Designing a minibinder against a beta-aspartyl-peptidase

The surface the binder covers is largely helical, a patch of nonpolar side chains bordered by charged groups and loops. It belongs to a beta-aspartyl-peptidase from the Bacteroidota/Chlorobiota group, and the 87-residue binder meets it with its second and third helices. All structures and outcomes here come from a prediction model, and real binding may differ.

Target: MITRISLLFLISFSAIAQANSDESSIRNLLAKQNKLWNQGDIPGFMAYYNHSEDLKFIGKNGITQGWDATLARYLKSYPNQEAMGQLTFDIIEVDVTASKTAWVIGKWHLARPKLGDVGGHFTLLLKKVKGKWLIFRDHTS

Starting binder: QYPSNRKALMKLLRRLKKLLKRKASGSGASSSDIRDSLSELLYALYNYRKAGSSSSSAADEELYSQIVDYAQEVADAARAADDDDDD

Predicted complex (target, then binder):
């Protein structure tokens, strides 16, 4: 026995399931990024950023545009393991706003025994490109 | 290793400088060639610093700082040139 279900109801259910799957993928991406940072792997951390000149990273010192410039900024800010510390993410919100677009709000913290702890908030805009979620905008304070 | 990583870093820096000179003279270097060479230099900077972390000297730290600043300036300049061409 099959109950008639409106097309709008079936589309809505399917959209909710996809959004939950996308949220899990994004949370997993950030967990992998956190692990790579704690292994000292800045280039691996950067692999989850969109590898193009369209990337924008916004922080205390202004806007950096492009993947290579952003990598250079990280290498300058974190020249050694003492500066990198041990990273923890606290993901506050993952909002999948469309099938290929999402926002993340989170907090970051670096435990640095010799240099002193630092931390702040970040907002990420992610886009799904060829089935993979990538960071296109990163505003970190 | 530690000495060989320094030699590799300087080789890549020289290669990037040659590519920038060719692009400025119109001799066939592209913005993509510059960005590829820049990426190789940045990975080499990372490996150079990683290899020297247990025995870094003041001279090594200064070299790292100078090359990373140069790489950042090149990255910004290459992006700005692409924007001007598109606009």
């Amino acid at each position: 026995m099959i109950t008639r279900i409106s097309l709008l109801f079936l589309i809505s259910f399917s959209a909710i399931a996809q959004a939950n799957s996308d949220e899990s993928s994004i949370r997993n991406l950030l967990a992998k990024q956190n692990k790579l940072w704690n292994q000292g792997d800045i280039p691996g951390f950067m692999a989850y950023y969109n590898h193009s000149e369209d990337l924008k990273f916004i922080g205390k010192n202004g806007i950096t545009q492009g993947w290579d410039a952003t990598l250079a900024r990280y290498l300058k800010s974190y020249p050694n393991q003492e500066a990198m510390g041990q990273l923890t993410f606290d993901i506050i919100e993952v909002d999948v706003t469309a099938s290929k677009t999402a926002w993340v709000i989170g907090k970051w913290h670096l435990a640095r025994p010799k240099l002193g702890d630092v931390g702040g908030h970040f907002t990420l805009l992610l886009k799904k490109v060829k089935g993979k979620w990538l960071i296109f905008r990163d505003h970190t304070s | 290793q530690y000495p060989s990583n320094r030699k590799a870093l300087m080789k890549l820096l020289r290669r990037l400088k040659k590519l920038l000179k060719r692009k400025a003279s119109g001799s066939g270097a592209s913005s993509s060639d510059i960005r590829d060479s820049l990426s190789e230099l940045l990975y080499a900077l990372y490996n150079y610093r990683k290899a020297g972390s247990s025995s870094s000297s003041a001279a090594d730290e200064e070299l790292y700082s100078q090359i990373v600043d140069y790489a950042q300036e090149v990255a910004d300049a290459a992006r700005a040139a692409d924007d001007d061409d598109d606009d």

Substitutions always refer to the binder, and each round is compared with the current lead.

1. What happens when helix 2 receives R35M, L42V, Y46V and R49Q? Prediction: a large loss, with no reliable pose. In the starting binder, Arg35 forms a salt bridge with target Glu53, Leu42 packs against target Leu71 and Ala72, and Tyr46 and Arg49 hydrogen-bond to the target backbone. Methionine cannot form that bridge and valine has less reach, but no single cause stands out.

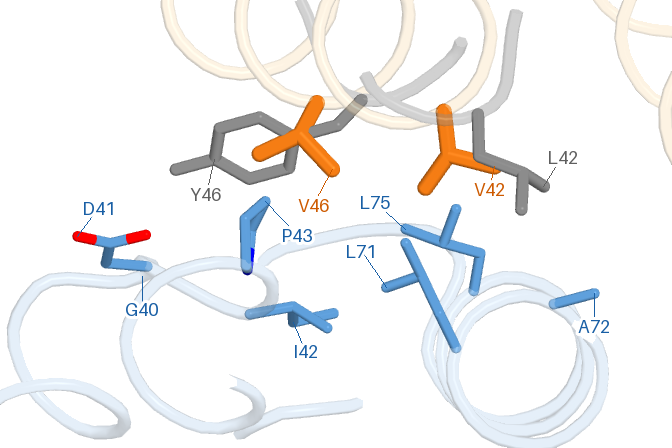
L42V and Y46V, overlaid on the lead's pose, with old side chains gray, new ones orange and target residues including Pro43, Leu71 and Leu75 blue. Only one of the repeated predictions is pictured each time, with dashes for its possible hydrogen bonds; some don't hold up in repeat predictions, and the text doesn't count them.

2. How does the binder fare with R35Y, Y46V, Q72R and R79K? Prediction: the modelled interface deteriorates sharply, leaving the placement uncertain. The charge facing target Glu53 and the hydroxyl bonding to target Gly40 disappear again. Arginine at binder position 72 may also sit poorly near target Arg73 and Lys76.

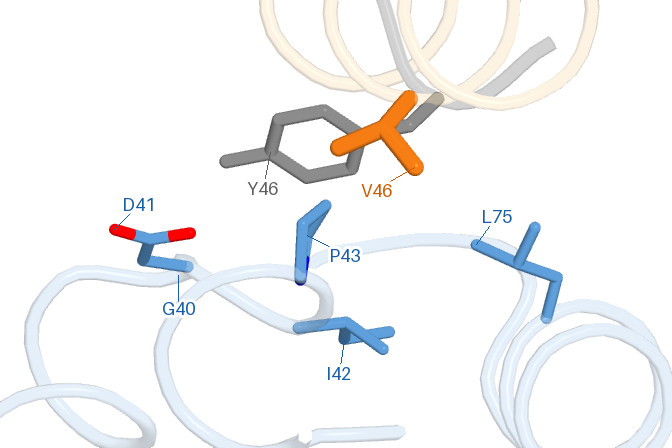
Y46V, overlaid on the lead's pose, near target Gly40, Pro43 and Leu75.

3. What does Y43I do alone in helix 2? Prediction: the calculation favors it, and it becomes the current lead. The tyrosine rests against target Pro43 and Trp67, whereas isoleucine only grazes target Leu71. These contacts do not explain the gain.

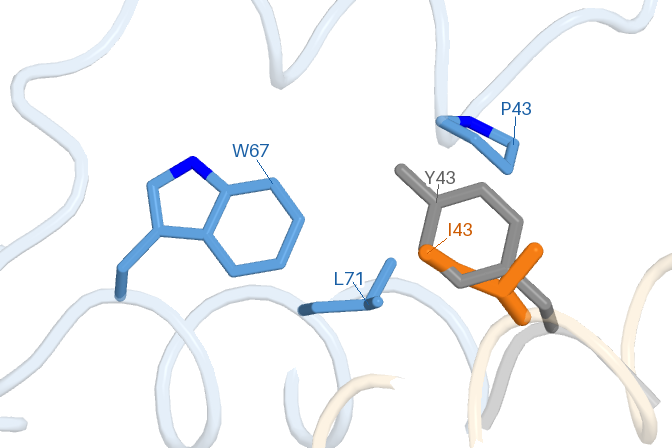
Y43I with target Pro43, Trp67 and Leu71.

4. What follows from R35K, L42Y, Y46R and V68Y? Prediction: the set is expected to destabilize the complex severely, and no dependable pose emerges. Binder Leu42, Tyr46 and Val68 all pack around target Leu75. Two new rings and a charge may crowd this nonpolar spot.

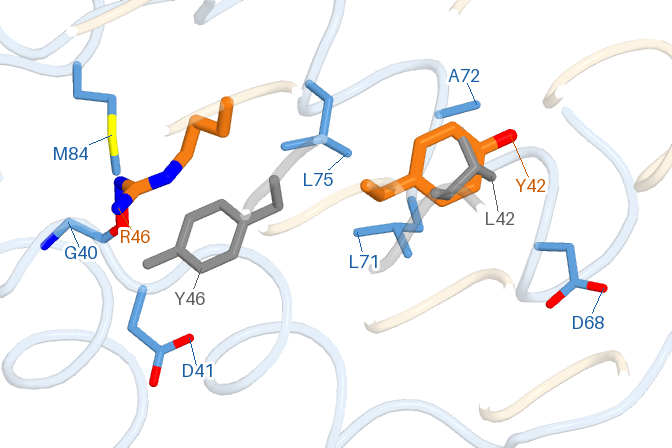
L42Y and Y46R with target Asp41, Leu71 and Leu75.

5. Where do Y46S, V68L, Q72F and A75I take the design? Prediction: to a large gain, and all four carry forward. Binder Ser46 gives up the hydrogen bond to target Gly40 but still touches Pro43 and Leu75. On helix 3, Leu68 adds target Ala72 to its contacts, Phe72 packs against target Ala72 and Lys76 where glutamine only brushed them, and Ile75 keeps target Ala69. Binder Ile43 now reaches target Trp67. Better nonpolar packing plausibly outweighs the lost salt bridges to target Glu53 and Lys76, though the credit belongs to the group.

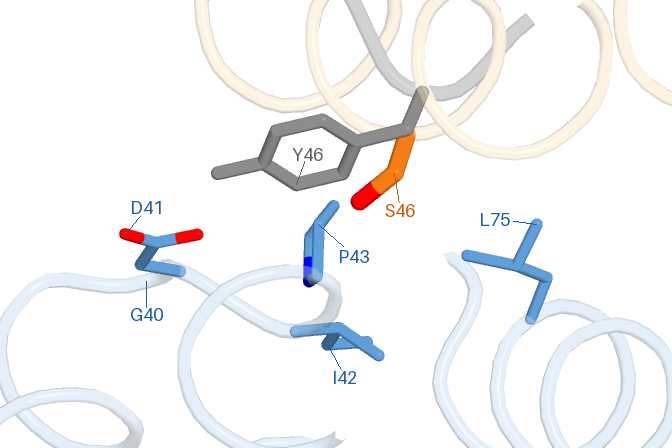
Y46S with target Gly40, Pro43 and Leu75.

6. What is the effect of N47Y in helix 2? Prediction: essentially none, so the current lead stays. Asparagine hardly meets target Pro43, while tyrosine lies against it and hydrogen-bonds to target Asp41. Added contact need not bring added benefit.

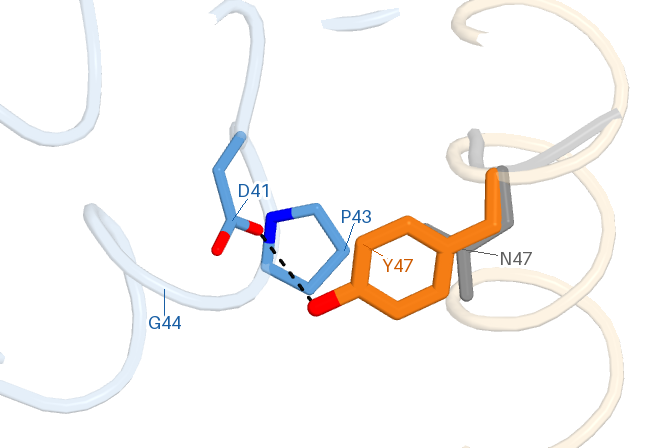
N47Y with target Asp41, Pro43 and Gly44.

7. What comes of G52A in helix 2, with A77I and D86A in helix 3? Prediction: the modelled interface improves, and this is the new lead. None of these positions holds a steady contact before or after, yet binder Arg35 regains its salt bridge with target Glu53. The effect may be indirect, since alanine suits a helix better than glycine or aspartate does.

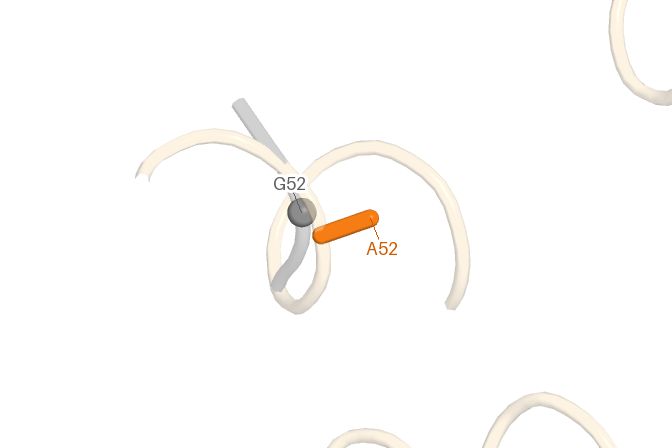
G52A, with no target residue close enough to draw.

8. How do S30T, D33E, R49Q and Q66E compare? Prediction: the calculation is indifferent, and they are set aside. Only binder position 49 touches the target consistently, and glutamine keeps arginine's hydrogen bond to the backbone of target Pro79. A hydrogen-bond donor appears sufficient there, even without a charge.

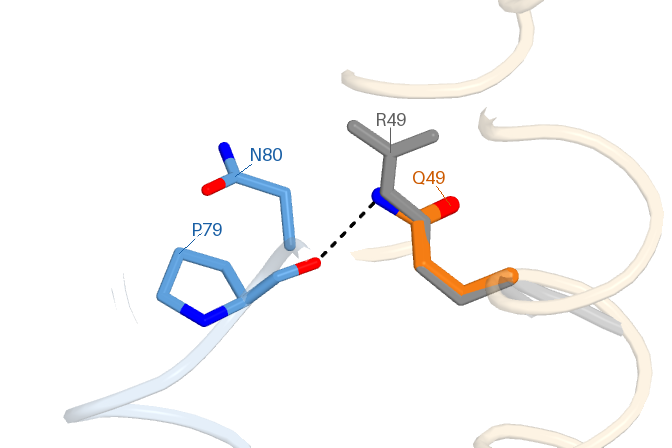
R49Q with target Pro79 and Asn80.

9. What if the binder takes L38N, K50Y, Y64Q and F72Y? Prediction: binding is predicted to weaken greatly, with no trustworthy pose. In the current lead, Leu38 packs against target Asp68, Lys50 bonds to the backbone of target Gln39, Tyr64 covers target Leu75 and Pro79, and Phe72 covers target Ala72. Making the packing residues more polar may undo their fit.

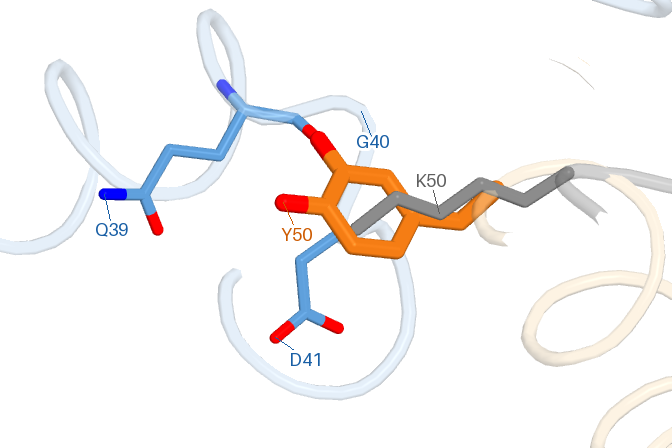
K50Y with target Gln39, Gly40 and Asp41.

10. What results from R35E, S39P, K50F and L68H? Prediction: they are heavily disfavored, and the model cannot place the binder with confidence. Glutamate would face target Glu53 with a like charge, and histidine brings polarity toward target Leu75. Proline removes the serine's hydrogen bonds to target His51 and Asp68 and may distort helix 2.

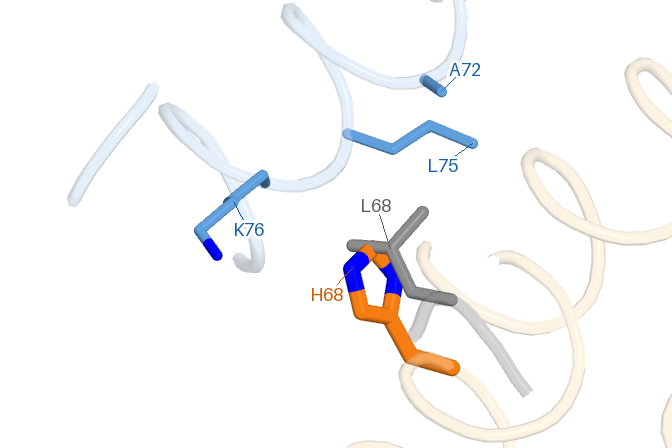
L68H, overlaid on the lead's pose, with target Ala72, Leu75 and Lys76.

11. How does the interface respond to S46F, R49M and A58E? Prediction: it deteriorates markedly in the model. Binder Phe46 spreads over target Gly40 to Pro43, but binder Ile43 loses target Trp67 and binder Lys50 loses target Gln39 and Gly40. Met49 cannot bond to target Pro79, and position 58 stays out of contact. The ring may be displacing its neighbors.

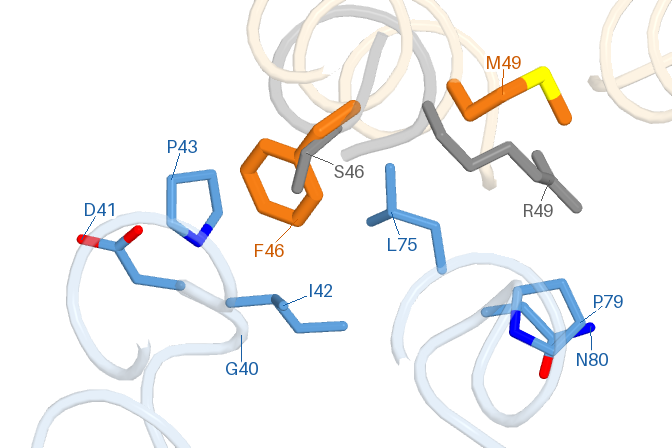
S46F and R49M with target Gly40, Pro43, Leu75 and Pro79.

12. What about N47Y together with K7R in helix 1 and L41F in helix 2? Prediction: a clear loss. Binder Tyr47 again engages target Asp41 and Pro43, but binder Leu42 and Leu68 both slip off target Ala72. Since N47Y alone was neutral on an earlier lead, the other two may alter the binder's own packing, although neither has a steady target contact.

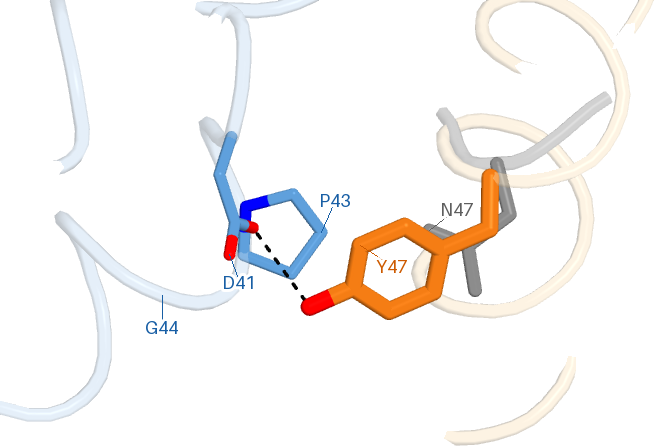
N47Y beside target Asp41, Pro43 and Gly44.

13. What do S39V, L42E and K50P do to the complex? Prediction: they are expected to destabilize it drastically, leaving no credible pose. Valine lacks the hydroxyl that bonds to target His51 and Asp68. Glutamate would put a charge against target Leu71, Leu75 and the acidic Asp68, while proline removes the lysine's bond to target Gln39 and may bend the helix.

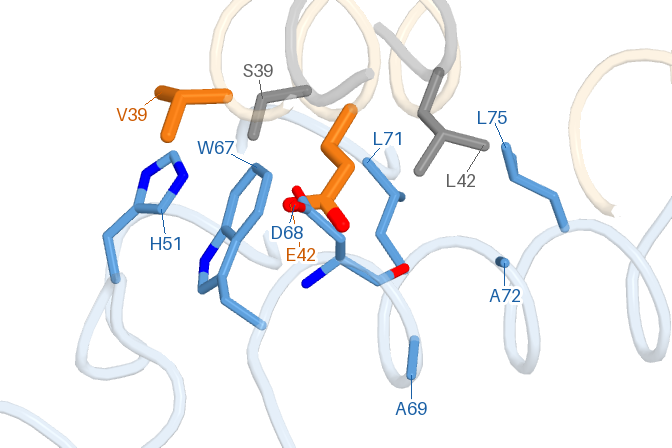
L42E and S39V, overlaid on the lead's pose, with target His51, Asp68, Leu71 and Leu75.

14. How does the calculation treat R35S, S46T, R49V and F72M? Prediction: it strongly disfavors them and settles on no clear pose. Serine cannot form a salt bridge with target Glu53, valine offers target Pro79 no side-chain donor, and methionine replaces the ring over target Ala72. Threonine's extra methyl near target Leu75 cannot be judged separately.

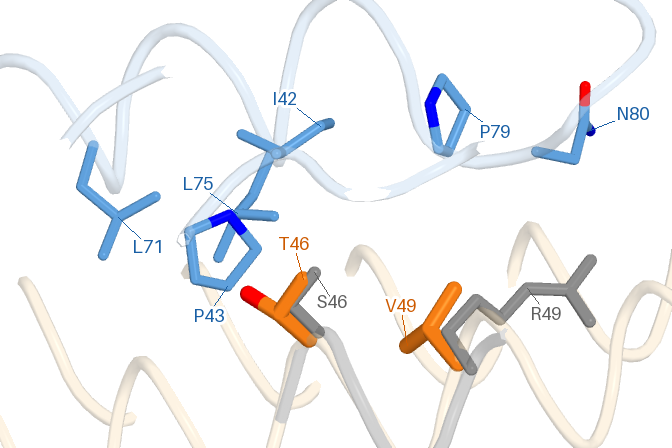
S46T and R49V, overlaid on the lead's pose, with target Pro43, Leu75 and Pro79.

15. What does S53G change in helix 2? Prediction: the design is about level with the current lead, which stays. Neither residue contacts the target steadily. Binder Tyr64 lets go of target Leu75 and Pro79, while binder Arg49 gains bonds to the backbone of target Leu75 and Tyr78, perhaps compensating.

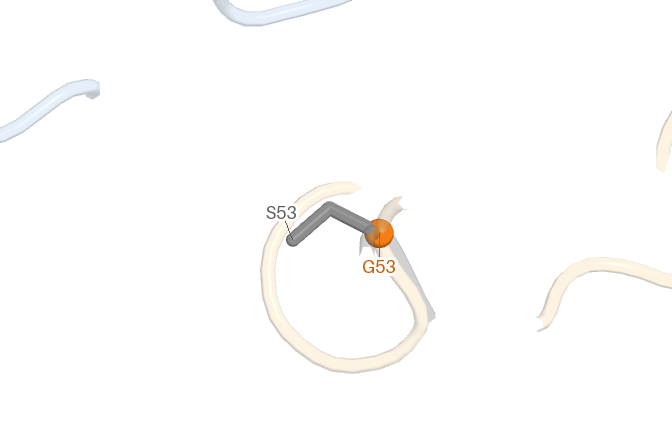
S53G, with no target residue within drawing range.

16. What is the outcome of R35H, I43E, L68I and I75V? Prediction: a steep loss. The pose shifts, and binder His35 bonds to target Asp68 but makes no salt bridge with Glu53. Binder Glu43 only skims target Pro43 and Trp67, Ile68 misses target Ala72, and Tyr64 loses its hold, though Val75 retains target Ala69. Poorer nonpolar coverage probably contributes.

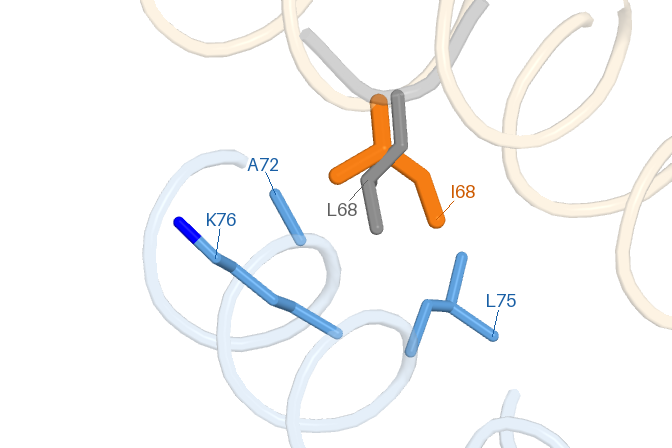
L68I with target Ala72, Leu75 and Lys76.

17. What happens with K50R, Y64L, L68Y and R79K? Prediction: the set is predicted to weaken binding substantially. Binder Arg50 gains a salt bridge with target Asp41, but Leu64 has no lasting contact, Tyr68 trades its packing for a backbone bond to target Leu75, and Lys79 drops the bond to target Gln65. Binder Asp82 also nears the like-charged target Glu53. The new polar contacts seemingly cannot repay these costs.

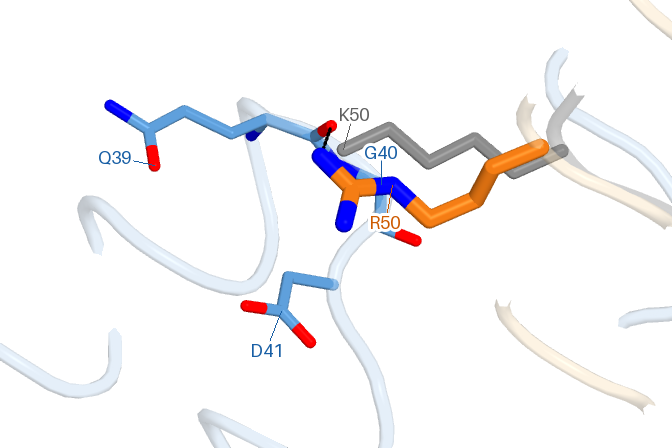
K50R with target Gln39, Gly40 and Asp41.

The best design comes from round 7 and combines Y43I, Y46S, G52A, V68L, Q72F, A75I, A77I and D86A. Its modelled interface is confident and greatly improved over the start.

Final binder: QYPSNRKALMKLLRRLKKLLKRKASGSGASSSDIRDSLSELLIALSNYRKAASSSSSAADEELYSQILDYAFEVIDIARAADDDDAD

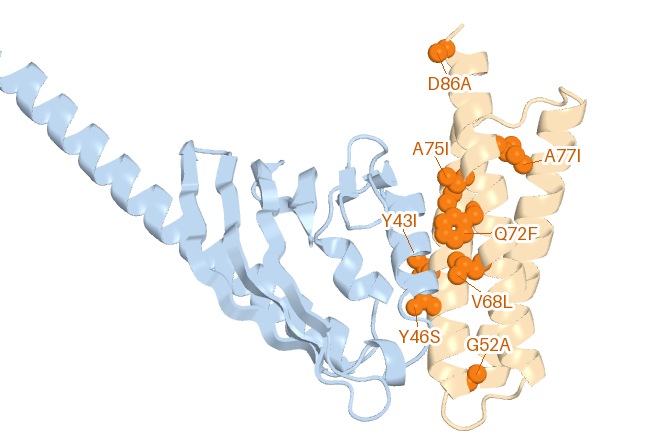
The final complex, with the target pale blue, the binder pale orange and side chains that differ from the start as orange spheres.

For this target, the predictions favor nonpolar coverage at the center. Binder Leu42, Leu68 and Phe72 cover the target helix around Ala72 and Leu75, flanked by Leu38 on target Asp68, Ile43 on target Pro43 and Trp67, and Ile75 on target Ala69. Serine at binder position 46 accompanies the best results, though small size alone is not shown to be the reason.

Around the rim, the calculation favors binder Arg35 opposite target Glu53, Ser39 bonding to target His51 and Asp68, and donors at positions 49, 50, 64 and 79 reaching the target backbone. It disfavors sets that put charge into the nonpolar center, proline into helix 2, or aromatic rings at binder positions 42 and 68. Because most substitutions come in groups, these preferences remain inferences.